Client: The target is a response regulator from Prosthecochloris, possibly just one domain of it.

Target sequence: MKILVIDDDDAVLNYIREILRHDGFNVLTTDNGSTAFEKLARNCDVTAVITDIIMPEEEGIEIIKKIKSEHPHIKIVAISGGGKMSPQSYLQLAYAVGADATLRKPFGHKELLNTLQNL

Starting minibinder sequence: SEFEKEVERYIKALKVVVDLLKENPDKQYSDEVIINIVRSILEVAEETKNLEYFEVIIELIKLLYKNANKEMKLFLAYALKSVKTKYKEKLAQQ

The predicted pose of the binder on its target:
Amino acid sequence: MKILVIDDDDAVLNYIREILRHDGFNVLTTDNGSTAFEKLARNCDVTAVITDIIMPEEEGIEIIKKIKSEHPHIKIVAISGGGKMSPQSYLQLAYAVGADATLRKPFGHKELLNTLQNL
Amino acid sequence: SEFEKEVERYIKALKVVVDLLKENPDKQYSDEVIINIVRSILEVAEETKNLEYFEVIIELIKLLYKNANKEMKLFLAYALKSVKTKYKEKLAQQ
């Protein structure tokens, strides 16, 4: 299974990558949507995307919508946390545009793996 | 304020859903999805001063109404009336 992880926070990227590689997943990472779409175009064997919804220069909800439009077989896990507004506000919009699962930050090793298993 | 900056970002995300619904006029959501979206947008409506926010959520509710079942249409009509009333109050405060 090959997974693409999109998050502008290097610490989150490294944390997710280490969990997934420890469990034998092939992992690609990126910190922005433009590079994410380039990697998806070059890696037709990606089966899941894990993406943060709240990123500085990009709308994560739009990224999810576009991935589902162009790659309808890819399963999408949307991640959200922090800020003044409830993470649920954004996570509901992620489902509306095609996310298959959601996670609130912070999350642990088991939560991430269970979420992937239930896709 | 930091909250109003978050509202500006939320408006952009809401517009993505608005655009999706315009592009897919037969799209239907489950009752749970509709209820959760409406609850979330009403919570923000109580706190924000952003007038564009009200314009966007009014459009979203109307789009959700289009293909909703009978019970959800009643729920959405009530939500729309509530938002329009609040919007008129915010306009009067300008």

Consultant: All the structures and binding changes we discuss are computed predictions, not laboratory measurements.

Client: Round 1 is A13E. A13, in the binder's first helix, rests against the target's I61 and Y90. Is the mutation predicted to enhance affinity, reduce it or be neutral?

Consultant: It is predicted to reduce it, and no reliable bound arrangement emerges. Glutamate probably brings too much bulk and charge into a snug, largely nonpolar spot. The starting sequence remains the working design.

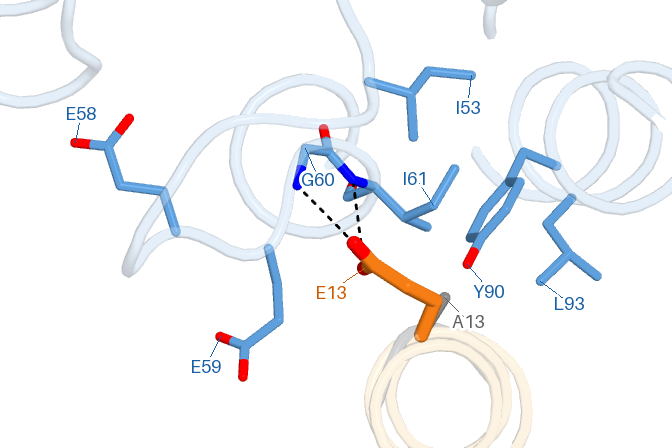
A13E beside the target's I61 and Y90, with the old side chain gray, the new one orange and target residues blue, as in all the close-ups. Only one of the repeated predictions is pictured each time, with dashes for its possible hydrogen bonds; the text follows the consensus of the predictions, so the two can differ.

Client: Round 2 is E2Q+E6K, both in the first helix. E2 touches the target's K84, while E6 lies against its G83, K84 and M85 and hydrogen-bonds to the backbone of K84 and M85. What is the expected effect on affinity?

Consultant: Predicted affinity decreases, and the binder's placement becomes uncertain. Lysine cannot accept those hydrogen bonds, and the pair removes negative charge near the target's K84. Either mutation could be responsible.

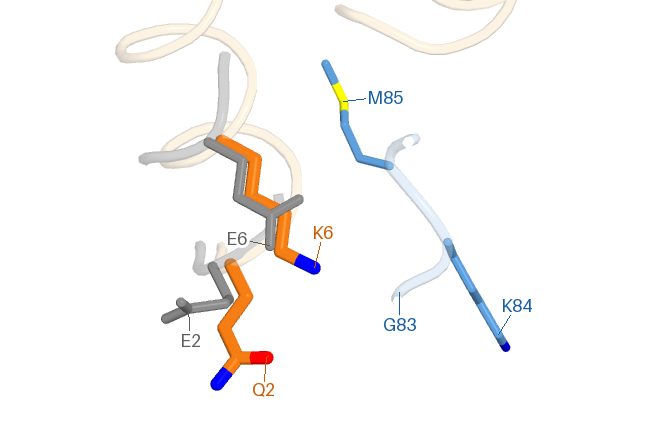
E2Q+E6K near the target's G83, K84 and M85.

Client: Round 3 is L20I. Farther along that helix, L20 contacts the target's K65 and V97. Does this disrupt the modelled association?

Consultant: Yes, it does, leaving no dependable pose. Isoleucine is just as hydrophobic but branches next to the backbone, so its shape may suit that surface less well.

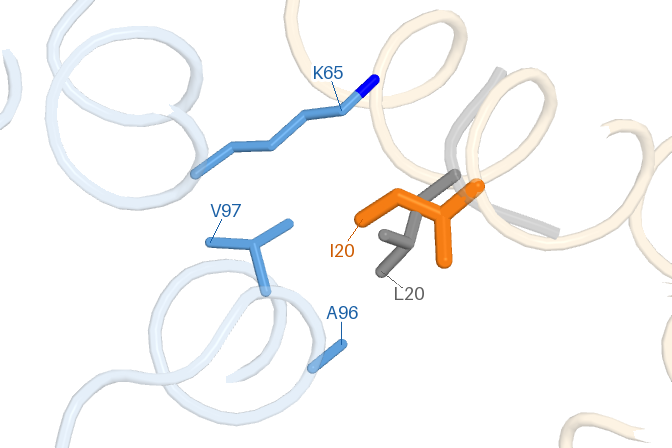
L20I with the target's K65, A96 and V97.

Client: Round 4 tries A13Q, at the alanine facing the target's I61 and Y90. Is predicted binding lost?

Consultant: Yes, it declines, again without a clear pose. Glutamine is uncharged, so charge alone seems not to explain round 1. Size or polarity is the likelier problem.

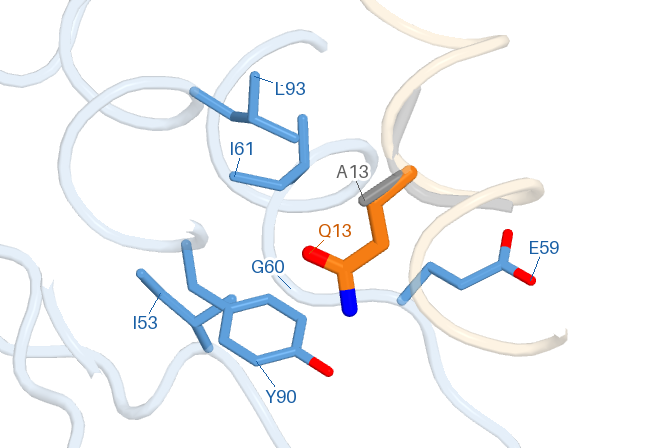
A13Q among the target's I61, Y90 and L93.

Client: Round 5 is E6Q+V17H. E6 holds the target's K84–M85 backbone, and V17, in the first helix, meets the target's L93 and A96. How would you classify this variant?

Consultant: As strongly affinity-reducing in the prediction, with no trustworthy complex. Glutamine may accept hydrogen bonds less well than glutamate, and histidine puts a polar ring against a hydrophobic patch. Their effects can't be separated.

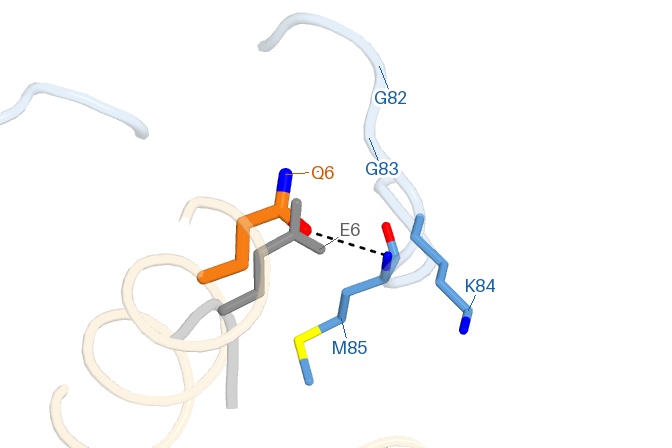
E6Q beside the target's loop from G82 to M85.

Client: Round 6 changes the same two residues, with the same original contacts, through E6A+V17L. What happens to affinity?

Consultant: It is expected to decrease, and the docking is unresolved. Alanine has no side-chain group for hydrogen bonding to the target's loop, and leucine may fit differently from valine. Either could account for it.

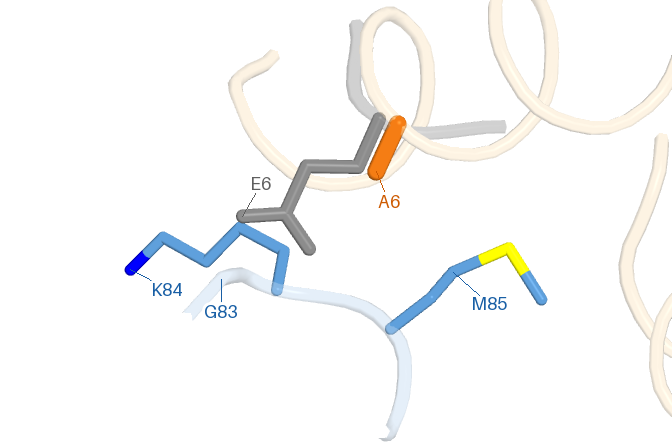
E6A next to the target's G83, K84 and M85.

Client: Round 7 is V17I+S40D. V17 sits against the target's L93 and A96, and S40, in the binder's second helix, touches the target's S89. Is association disrupted?

Consultant: Yes, the model has it disrupted, with no settled placement. Isoleucine's extra carbon could crowd the patch, or aspartate could be costly to shield from water.

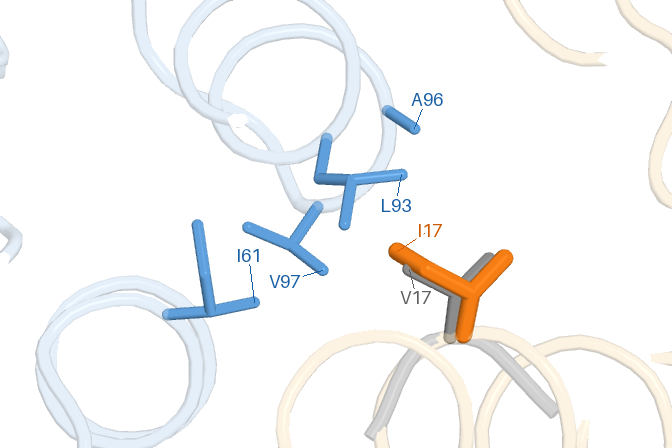
V17I facing the target's L93, A96 and V97.

Client: Round 8 is Y29F+S40D. Y29, in a binder loop, contacts the target's A96 and hydrogen-bonds to its backbone, while S40 meets the target's S89. Is binding lost?

Consultant: Yes, computed binding declines and the pose is uncertain. Phenylalanine lacks the hydroxyl that presumably makes that bond. S40D is shared with round 7, which makes it a suspect too, but neither round isolates it.

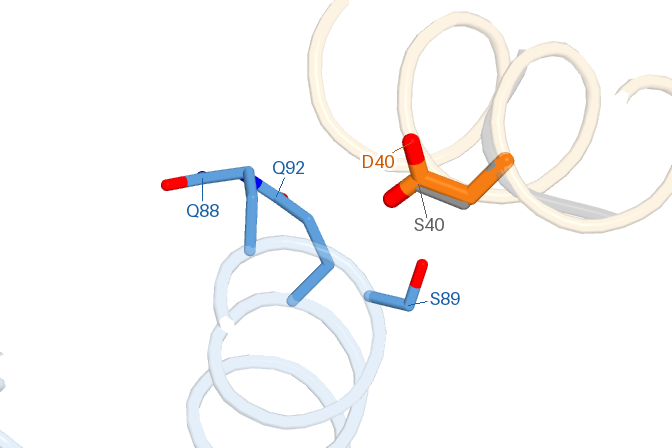
S40D near the target's Q88, S89 and Q92.

Client: Round 9 is R9L+L14Y, both in the first helix. R9 only grazes the target's I54, E59 and Y90, and L14 leans on its L93. Enhancing, reducing or neutral?

Consultant: Sharply affinity-reducing, by prediction, and no convincing complex forms. Tyrosine may be too bulky at position 14, while losing arginine removes a positive charge near the target's E59. Both may matter.

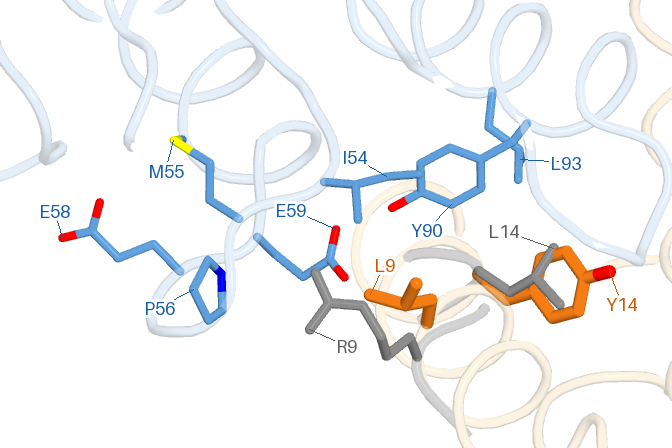
R9L+L14Y with the target's I54, E59, Y90 and L93.

Client: Round 10 is L20F, replacing the leucine that touches the target's K65 and V97. How does affinity respond?

Consultant: Predicted affinity increases, so L20F enters the working design. F20 keeps both partners, although the binder's F3 loses contact with the target's M85. A broad ring probably covers the valine and the lysine's carbon chain better than leucine or isoleucine can.

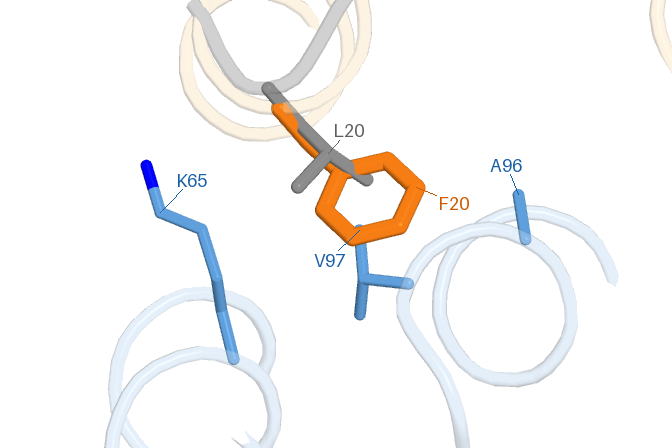
L20F against the target's K65, A96 and V97.

Client: Round 11 adds D19N+N36A. D19, in the first helix, just brushes the target's K65, and N36, in the second, contacts its Q92. Does the pair disrupt association?

Consultant: Yes, modelled association is weaker than for the working design. Both new residues keep those contacts, but the binder's V16 loses touch with the target's K65. Removing a negative charge near that lysine may hurt, as may shrinking residue 36.

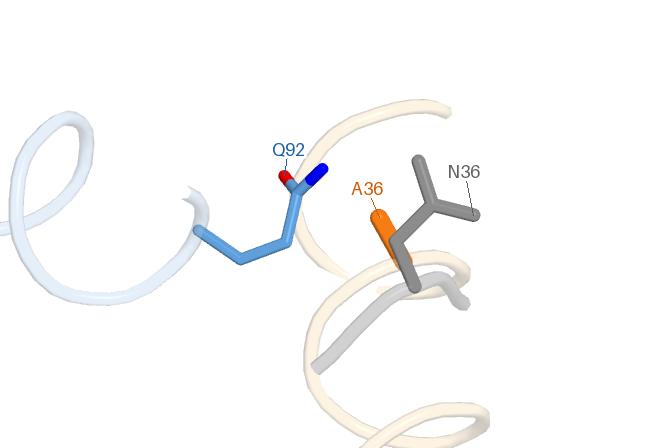
N36A beside the target's Q92.

Client: Round 12 is E6Y+V16R. E6 bonds to the target's K84–M85 backbone, and V16, in the first helix, lies against the target's I61, E62 and K65. Is binding lost?

Consultant: Yes, predicted binding falls steeply, with no credible pose. Tyrosine is a poor stand-in for a carboxylate, and arginine puts a long, charged chain where valine meets a hydrophobic side chain. Either could be the cause.

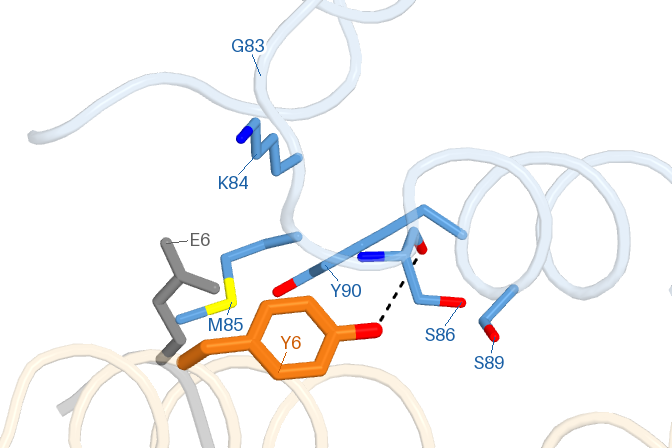
E6Y near the target's G83, K84, M85 and Y90.

Client: Round 13 is E2Y alone, at the glutamate touching the target's K84. Which class does it fall into?

Consultant: Roughly neutral in the prediction, so it isn't kept. Y2 still touches the target's K84, and the binder's V44 picks up the target's M85. Charge at position 2 appears dispensable, which points toward E6K as the trouble in round 2.

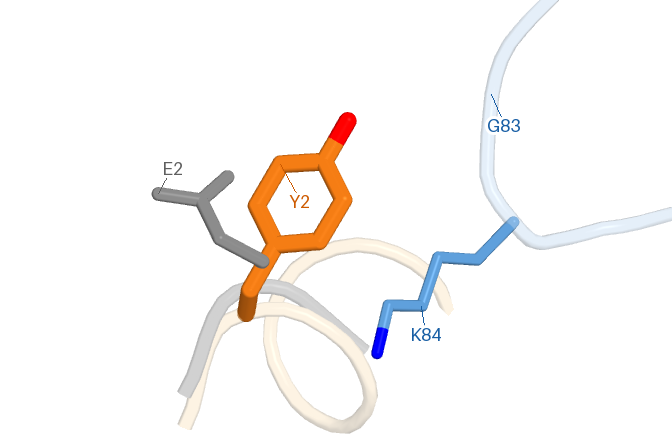
E2Y alongside the target's G83 and K84.

Client: Round 14 is Y29H, at the loop tyrosine that touches the target's A96 and bonds to its backbone. What is the effect on affinity?

Consultant: Computed affinity decreases. H29 keeps both the contact and the hydrogen bond. The binder's I37 gains the target's Q92, while the binder's V16 loses the target's K65. These contacts don't clearly explain the drop.

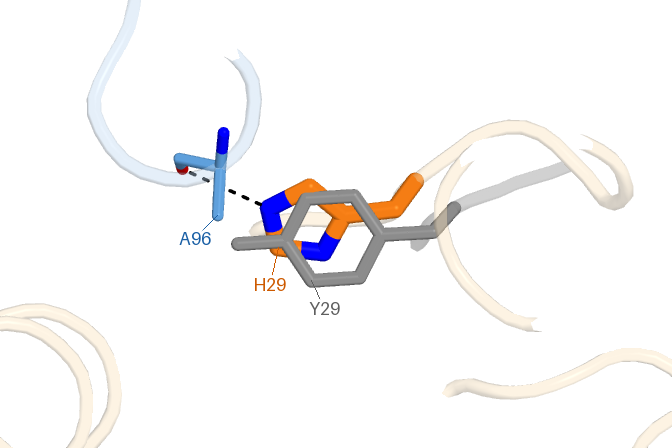
Y29H next to the target's A96.

Client: Round 15 is E2Y+V17D. In the working design, E2 touches the target's K84 and V17 its L93. Is association disrupted?

Consultant: Yes, severely according to the model, which cannot place the binder with confidence. Since E2Y alone is about neutral, V17D is the likely cause. Burying a carboxylate against leucine would be expensive.

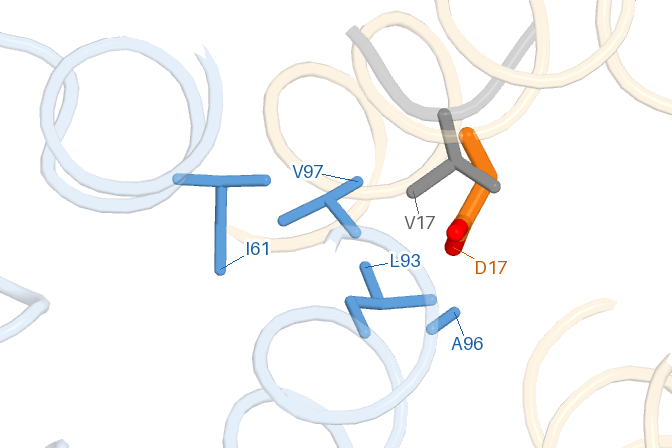
V17D, laid onto the earlier design's pose, near the target's L93, A96 and V97.

Client: Round 16 is V33F+I37L, in the second helix. V33 has no consistent target contact, and I37 only skims the target's Q92 and A96. Is binding lost?

Consultant: No, predicted binding is gained, and both mutations join the working design. F33 reaches the target's Q92 and A96, while L37 lightly touches its Q92 and L93. Elsewhere, the binder's V44 gains the target's M85, and the binder's N36 loses the target's Q92. The ring plausibly covers surface that valine cannot reach, but the credit belongs to the pair.

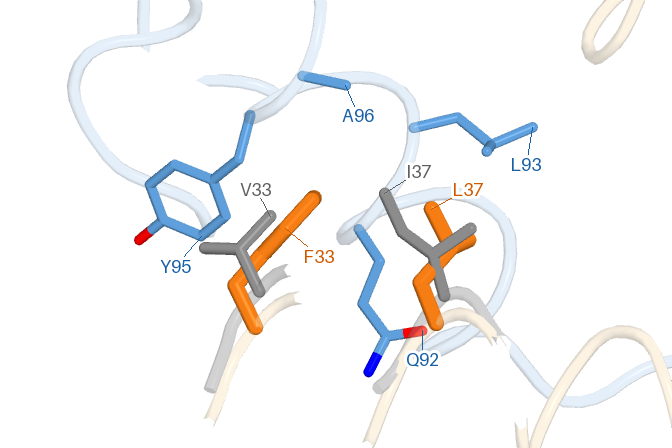
V33F+I37L with the target's Q92, L93, Y95 and A96.

Client: Round 17 is L74I+Y78A, in the binder's fourth helix. Neither original residue has a steady contact with the target. How do you classify it?

Consultant: As affinity-enhancing in the prediction, so both are carried forward. The new residues also stay clear of the target, but the binder's F33 now reaches the target's Y95. Repacking within the binder might shift the second helix, though direct contacts don't explain the gain.

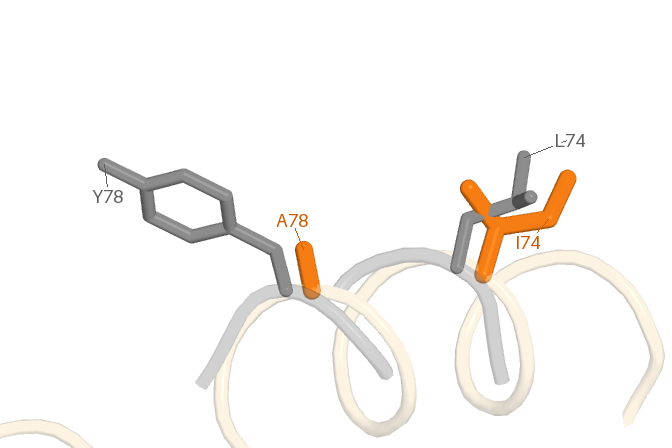
L74I+Y78A, with no target residue close enough to be drawn.

Client: Round 18 is A13I, at the alanine resting on the target's I61 and Y90. What does it do to affinity?

Consultant: Predicted affinity decreases greatly, so the working design stands. I13 keeps those partners and adds the target's L93. However, the binder's E6 trades its hydrogen bonds to the target's K84–M85 backbone for one to the target's Y90, and the binder's Y10 loses its backbone hydrogen bond to that tyrosine. The larger side chain probably wedges the helix out of position. Taken with A13E and A13Q, this suggests that size is the limit.

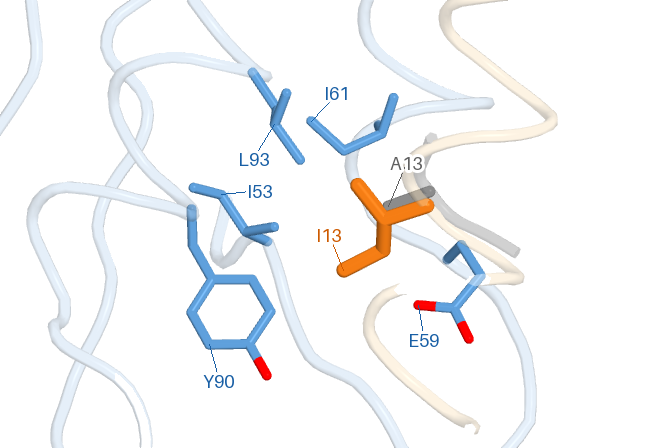
A13I among the target's I61, Y90 and L93.

Client: Which design is best overall?

Consultant: The one carrying L20F+V33F+I37L+L74I+Y78A. It is predicted to bind far better than the start, with a confidently modelled interface.

Final sequence: SEFEKEVERYIKALKVVVDFLKENPDKQYSDEFIINLVRSILEVAEETKNLEYFEVIIELIKLLYKNANKEMKIFLAAALKSVKTKYKEKLAQQ

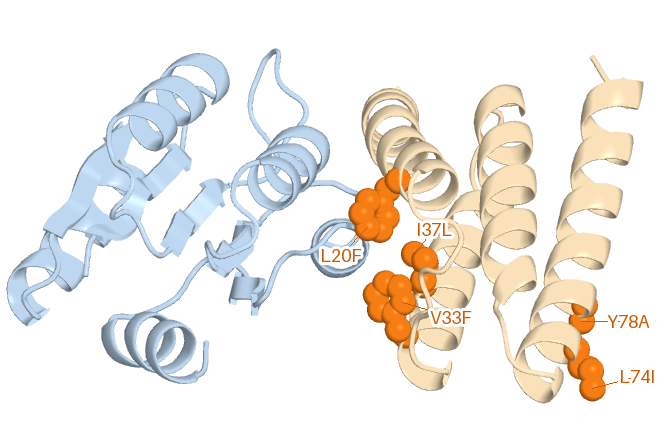
The whole final complex, with the target pale blue, the binder pale orange and side chains that differ from the start as orange spheres.

Client: So what does this target want from a binder?

Consultant: The predictions favor close hydrophobic packing along the binder's first helix, with polar anchors toward its ends. The binder's Y10, L14 and V17 gather around the target's L93, and the binder's V16 meets the target's I61, E62 and K65. Position 13 favors a small residue, alanine, against the target's I61 and Y90.

For anchors, the models favor the binder's E6 bonding to the target's K84–M85 backbone, and retain a salt bridge from the binder's E23 to the target's K65, which no round tests. Every variant changing E6 or V17 fares worse, though always with a second mutation present.

Aromatic rings are favored around that core: phenylalanine at 20 over the target's K65 and V97, tyrosine at 29 against its A96, and phenylalanine at 33, introduced with L37, against its Q92, Y95 and A96. Away from the interface, I74 and A78 are favored as a pair, and at its edge position 2 tolerates tyrosine.

The predictions argue against bulk at 13, negative charge at 17, isoleucine at 20 and histidine at 29, and less certainly against aspartate at 40. They also disfavor gaining a hydrophobic contact at the cost of the hydrogen bonds to the target's loop.